Researcher: How can an antibody grip exposed strands that mix greasy side chains, charged groups and backbone that needs hydrogen bonds? That is the problem posed by this DUF3303 domain-containing protein from Cyanobacteriota.

The target is: MWLVTIYCSAESWRKEATAFNAIVAKYGVKPLATKKMKDDERRIMTFEVEDVSDAESFQDECLTLDGFTGQFESM

The starting Fv is: VH: EVQLVQSGAEVKKPGSSVKVSCKASGYIDTILRIHWVRQAPGQGLEWIGEILLDLGVTKYNQKFKDRATLTVDKSTSTAYMELSSLRSEDTAVYYCARGFFYGSNDNNGVWGQGTLVTVSS VL: DIQMTQSPSSVSASVGDRVTITCKASQSIRNFLAWYQQKPGKSPKLLIYKASSLQSGVPSRFSDSGSGTDFTLTISSLQPEDFATYFCQQLYSRPTTFGGGTKVEIK

The predicted pose of the binder on its target:
Amino acid sequence: MWLVTIYCSAESWRKEATAFNAIVAKYGVKPLATKKMKDDERRIMTFEVEDVSDAESFQDECLTLDGFTGQFESM
Amino acid sequence: EVQLVQSGAEVKKPGSSVKVSCKASGYIDTILRIHWVRQAPGQGLEWIGEILLDLGVTKYNQKFKDRATLTVDKSTSTAYMELSSLRSEDTAVYYCARGFFYGSNDNNGVWGQGTLVTVSS
Amino acid sequence: DIQMTQSPSSVSASVGDRVTITCKASQSIRNFLAWYQQKPGKSPKLLIYKASSLQSGVPSRFSDSGSGTDFTLTISSLQPEDFATYFCQQLYSRPTTFGGGTKVEIK
Repeated sequence: MWLVTIYCSAESWRKEATAFNAIVAKYGVKPLATKKMKDDERRIMTFEVEDVSDAESFQDECLTLDGFTGQFESM
Repeated sequence: EVQLVQSGAEVKKPGSSVKVSCKASGYIDTILRIHWVRQAPGQGLEWIGEILLDLGVTKYNQKFKDRATLTVDKSTSTAYMELSSLRSEDTAVYYCARGFFYGSNDNNGVWGQGTLVTVSS
Repeated sequence: DIQMTQSPSSVSASVGDRVTITCKASQSIRNFLAWYQQKPGKSPKLLIYKASSLQSGVPSRFSDSGSGTDFTLTISSLQPEDFATYFCQQLYSRPTTFGGGTKVEIK
């Protein structure tokens, strides 16, 4: 089991949320949590992915979106 | 550059508890996950558990789940590890670490300086 | 849990020697292995991550080979500052686990 964590600013979310949601649907990843920070409204979104190759590919594709960063790790 | 600074050494009696702090400072995008690892004198490293700071998610090594408690104070960017019911075999240097992940900006082998906890009568 | 078996437990070597250290995982960890250096009284320092990627600022004399279950750290020409203890860590599954360590000592 692998955890993928994706970050974006509030501005990047307004611009890219539709494209991001399409990537989520494409990989069929299981969302665990979303947090919006009170001070600047940046988003922290976590996903559970069974296969490590899918976790890496999902994270890498999310990084193609302007202002998105991410990481993956075993859980 | 991110730094992890831990609280000072502690001497404890068997049966008591210890709470070690780990403060993150420097350039911090988001400190996502803090790991706790210990090293008994002359021994290898043992993972205690992890806490995801922004989401409050914890995971424990099963060996420690009944005695270890990981918490965070987000306002000060400080993680805490509390270990209860201390025994002499809990004598070790306790480290916090950021990292153990792969990602976009990925040079993430950041460790605190360690906190010696000595458990003796 | 994935057990990491590290060997040798110690090695005596001279400056300029080639040193090899092995880690064996109890099951495949693909390439999710890290190598650390630790000097007395200091925290571990990451050398190599994901089995082949050299950490920034780490000398090129450090290298890794292997995948799956068998991994080797090589120091191609030992320097005085390389006398330390070395650990592997698997990052494939929780709990993350470490090898028992290899102490590299001056001969």

Modeller: All structures and binding outcomes here are computed, not measured. Numbering is sequential along each chain; antibody residues are marked heavy or light, and the rest are the target's.

Researcher: Tell me if heavy F101Y with light Y92R/R94Y compromises binding. Heavy F101 rests against target Q71 and E73, and light Y92 against W2. Light R94 forms a salt bridge with E73, hydrogen-bonds to S74 and touches M75.

Modeller: Yes, predicted binding is compromised, so the start remains the incumbent, our best so far. The mutant has no reliable placement, though losing the arginine's polar contacts may contribute.

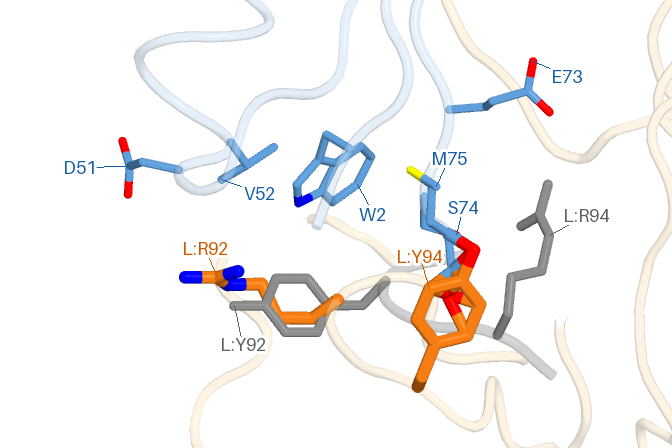
Light Y92R/R94Y near target W2, E73 and S74, with old side chains gray, new ones orange and target residues blue. Each close-up shows one of several predicted models, with close polar atoms joined by dashes; some don't hold up in repeat predictions, and the text doesn't count them.

Researcher: Is heavy Y102R/S104G harmful or helpful? Heavy Y102 lies against target F72 and pairs with its backbone, while heavy S104 touches L63 and hydrogen-bonds to G70.

Modeller: Harmful, the predictions suggest. The new contacts are uncertain, but removing a ring and a hydroxyl could loosen CDR-H3 from the target strand.

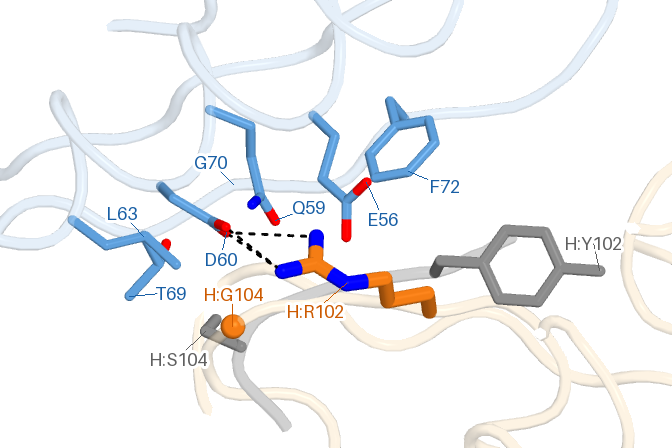
Heavy Y102R/S104G beside target L63, G70 and F72.

Researcher: If heavy Y102K/S104G and light F32Y were made, would binding suffer? Those heavy positions meet target F72, L63 and G70, and light F32 nestles among W2, V52 and F72.

Modeller: Yes, binding is expected to suffer. No dependable arrangement emerges; perhaps this hydrophobic patch dislikes added polarity, but no single swap can be blamed.

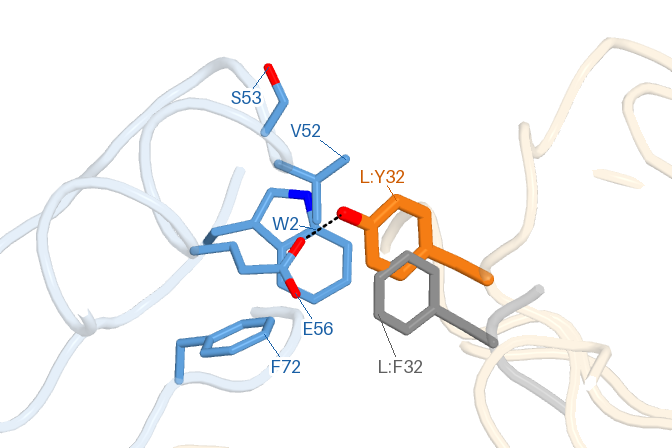
Light F32Y among target W2, V52 and F72.

Researcher: Heavy F100 only grazes target E73. Does heavy F100H reduce affinity?

Modeller: Yes, modelled affinity seems to decrease. The histidine cannot be placed with confidence, and so faint an original contact does not explain the loss.

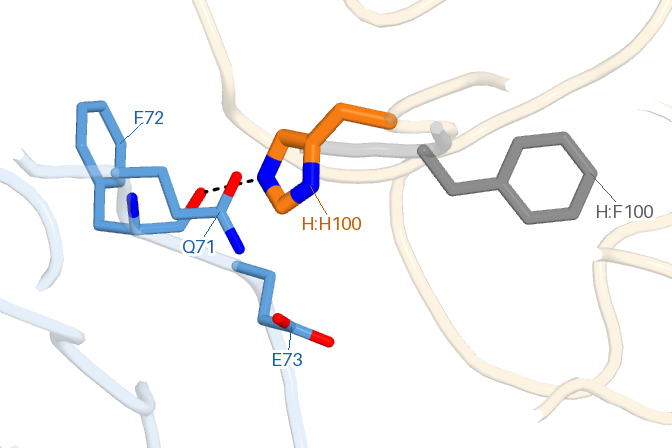
Heavy F100H near target Q71, F72 and E73.

Researcher: Summarise the consequence of light R30Y. The arginine leans on target V52 and hydrogen-bonds to S53.

Modeller: Reduced predicted binding, with the geometry unresolved. A flexible, positive side chain may suit this helix, which carries target E56, better than a neutral ring.

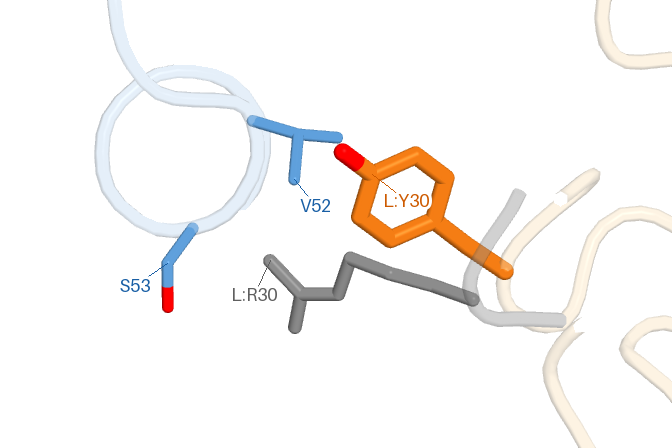
Light R30Y beside target V52 and S53.

Researcher: Tell me if heavy L32R/Y102R compromises binding. Heavy L32 has no consistent partner, whereas heavy Y102 holds target F72.

Modeller: Yes, computed binding is compromised. Neither arginine has a trustworthy position. Lost aromatic packing is a plausible cause, though the swap at heavy 32 could also disturb its own loop.

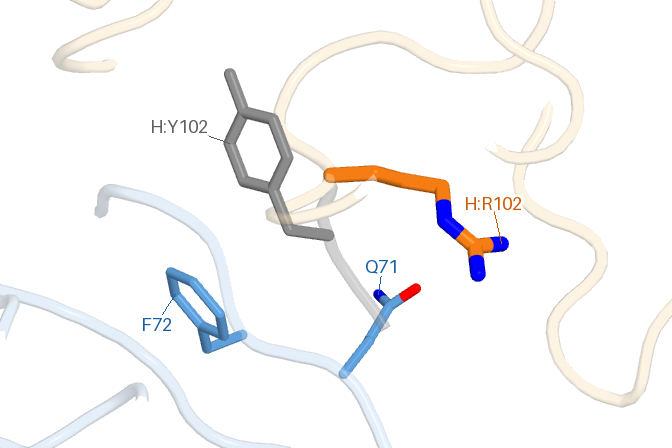
Heavy Y102R near target Q71 and F72.

Researcher: Is heavy F101H/G103Q harmful or helpful? The phenylalanine covers target Q71 and E73, and the glycine brushes Q59, G70 and Q71.

Modeller: Apparently harmful in the model, which settles on no clear complex. Either altered packing or the loss of glycine's backbone freedom might be responsible.

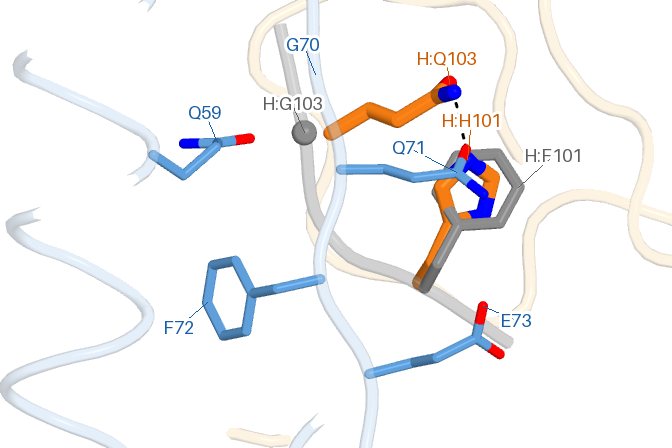
Heavy F101H/G103Q near target Q59, G70, Q71 and E73.

Researcher: If heavy R33L/F101Y were made, would binding suffer? Heavy R33 forms a salt bridge with target E73, and heavy F101 contacts Q71 and E73.

Modeller: No, predicted binding would actually improve, and this mutant becomes the incumbent. Leucine still touches E73, and tyrosine keeps both of phenylalanine's partners. Target E73 loses its salt bridges to heavy R33 and light R94 but gains packing from heavy Y102.

Elsewhere, light R30 pairs with target E56, heavy L55 reaches target L32, and heavy K74 no longer sits near the like charge of target K35. The interface may be settling into a better overall fit, though neither swap alone can take the credit.

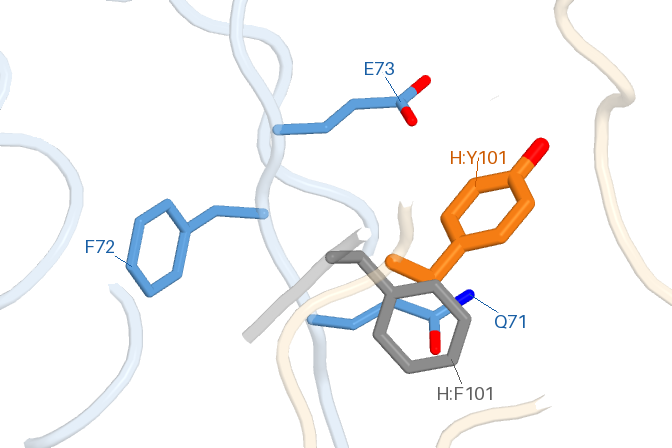
Heavy F101Y beside target Q71, F72 and E73.

Researcher: Heavy G103 now skims target G70 and Q71. Does heavy G103R reduce affinity?

Modeller: No, computed affinity seems steady, and the incumbent keeps its glycine. Arginine makes the same marginal contacts, while heavy Y102 loses its backbone bond to F72. The added charge appears to find no useful partner.

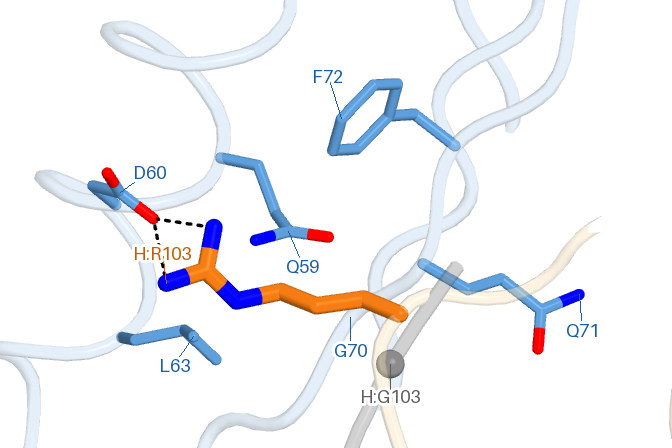
Heavy G103R near target Q59, G70 and Q71.

Researcher: Summarise the effect of heavy L33D/Y101N with light R30P. Both heavy residues touch target E73, the tyrosine also meets Q71, and light R30 engages V52, S53 and E56.

Modeller: Greatly reduced binding is predicted, without a credible bound structure. Aspartate might repel E73, and proline cannot reproduce the salt bridge to E56, but the swaps' effects cannot be separated.

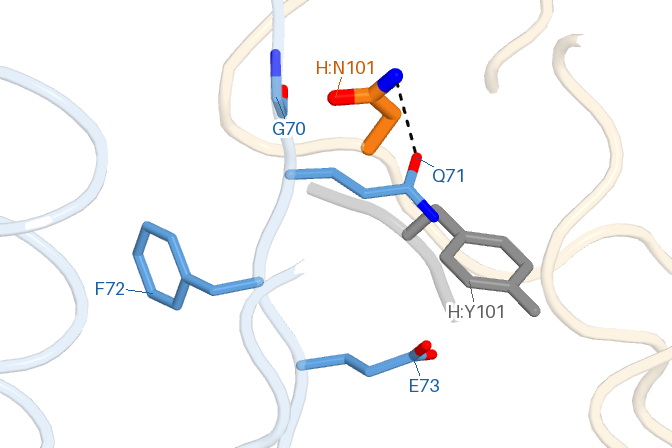
Heavy Y101N beside target Q71 and E73.

Researcher: Tell me if heavy L33R/Y102R compromises binding. The leucine contacts target E73, and the tyrosine lies across F72 and E73.

Modeller: Yes, severely, according to the prediction. The contacts cannot be read reliably. This mutant undoes part of the earlier successful pair and removes the ring beside F72, and either could hurt.

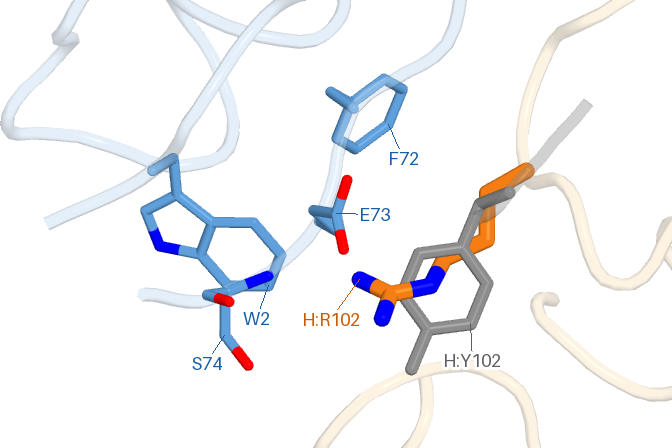
Heavy Y102R near target W2, F72 and E73.

Researcher: In the incumbent, the backbone of heavy F100 hydrogen-bonds to target E73. Is heavy F100P harmful or helpful?

Modeller: Helpful, apparently, by a large predicted margin, so it joins the incumbent. Proline loses that bond and scarcely reaches E73, so contacts do not explain the gain. It may hold CDR-H3 in a favorable shape by restricting the backbone, which histidine, tried on the starting design, could not do.

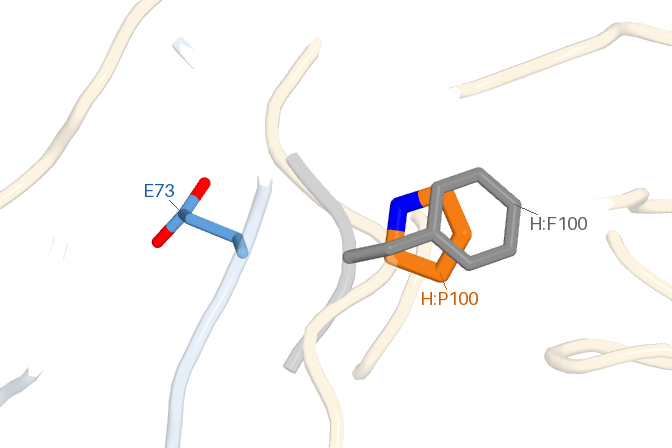
Heavy F100P beside target E73.

Researcher: If heavy Y102R and light Y92L were made, would binding suffer? The heavy tyrosine sits against target F72 and E73, the light one against W2.

Modeller: Yes, modelled binding would suffer badly, leaving no convincing docked position. Removing both rings probably weakens the packing around the target's aromatic patch.

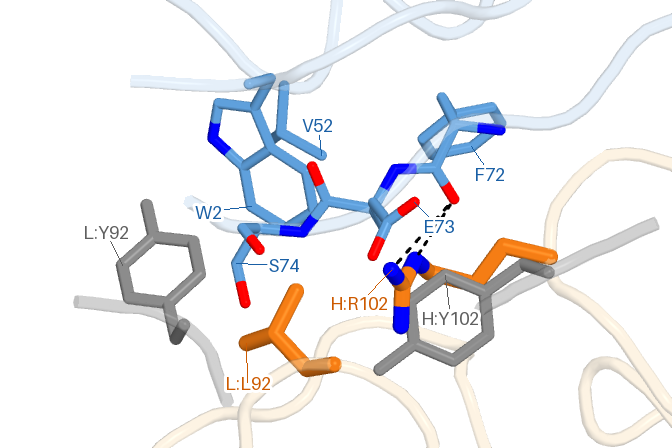
Heavy Y102R and light Y92L around target W2, F72 and E73.

Researcher: Heavy V57 makes no lasting contact with the target. Does heavy V57I reduce affinity?

Modeller: No, expected affinity is about level, and valine stays. Isoleucine finds no partner either. A salt bridge appears between heavy R98 and target E73 while one between heavy D29 and target R42 disappears, possibly an even trade.

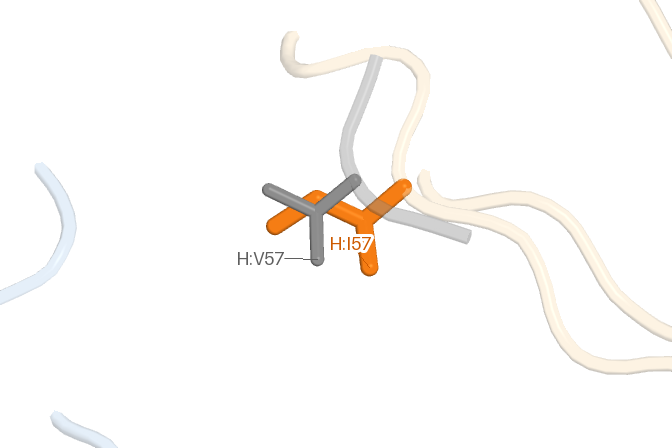
Heavy V57I, with no target residue close enough to draw.

Researcher: Summarise the consequence of heavy Y27T/G99E/Y101T. Heavy Y27 touches target M37 and hydrogen-bonds to D39 and R42, heavy G99 has no regular partner, and heavy Y101 covers Q71 and E73.

Modeller: Enhanced predicted binding, so all three are carried forward. Heavy T27 gives up the tyrosine's contacts, heavy E99 just reaches S74, and heavy T101 still meets Q71 and E73.

Heavy I31 gains packing against K35, while heavy N105 settles against Y7 and pairs with the backbone of G70. Lost are the heavy D29 salt bridge to R42, the heavy Y102 contact with E73 and the light R30 hydrogen bond to S53. The added backbone pairing may outweigh these losses, but which swap drives it is unknown.

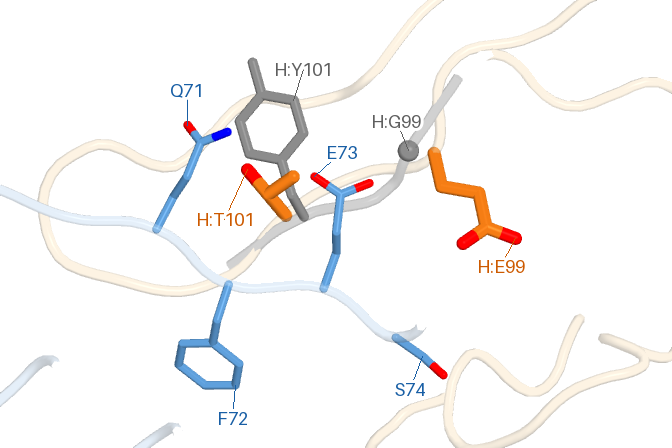
Heavy G99E/Y101T near target Q71, E73 and S74.

Researcher: Which design ranks highest overall?

Modeller: The one carrying heavy Y27T/R33L/G99E/F100P/F101T relative to the start, with the light chain unchanged. It is predicted to bind far better than the start, through a confidently modelled interface.

Its sequence is: VH: EVQLVQSGAEVKKPGSSVKVSCKASGTIDTILLIHWVRQAPGQGLEWIGEILLDLGVTKYNQKFKDRATLTVDKSTSTAYMELSSLRSEDTAVYYCAREPTYGSNDNNGVWGQGTLVTVSS VL: DIQMTQSPSSVSASVGDRVTITCKASQSIRNFLAWYQQKPGKSPKLLIYKASSLQSGVPSRFSDSGSGTDFTLTISSLQPEDFATYFCQQLYSRPTTFGGGTKVEIK

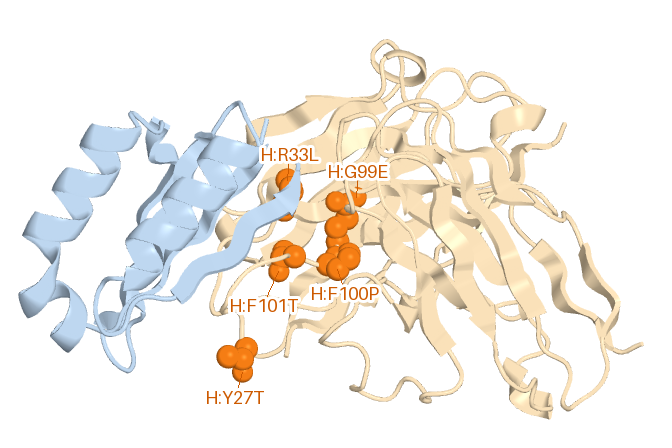
The whole final complex, with the target pale blue, the binder pale orange and side chains that differ from the start as orange spheres.

Researcher: What does this target want from a binder?

Modeller: The predictions favor a CDR-H3 that pairs with the target's backbone, through heavy Y102 at F72 and heavy S104 and N105 at G70, with proline at heavy 100 perhaps shaping the loop. They favor aromatic rings at heavy 102, light 32 and light 92 around target W2 and F72. Beside E73, uncharged packing from heavy L33 and T101 serves well, so heavy 101 need not be aromatic. Charged residues work around these contacts: light R30 pairs with E56, heavy D54 with K35, and light R94 hydrogen-bonds to S74.

They disfavor histidine at heavy 100 and tyrosine at light 30. Positive charge at heavy 102 and aspartate at heavy 33 also look best avoided, although those swaps appear only alongside others. The extra bulk tried singly at heavy 57 and 103 brings no predicted gain.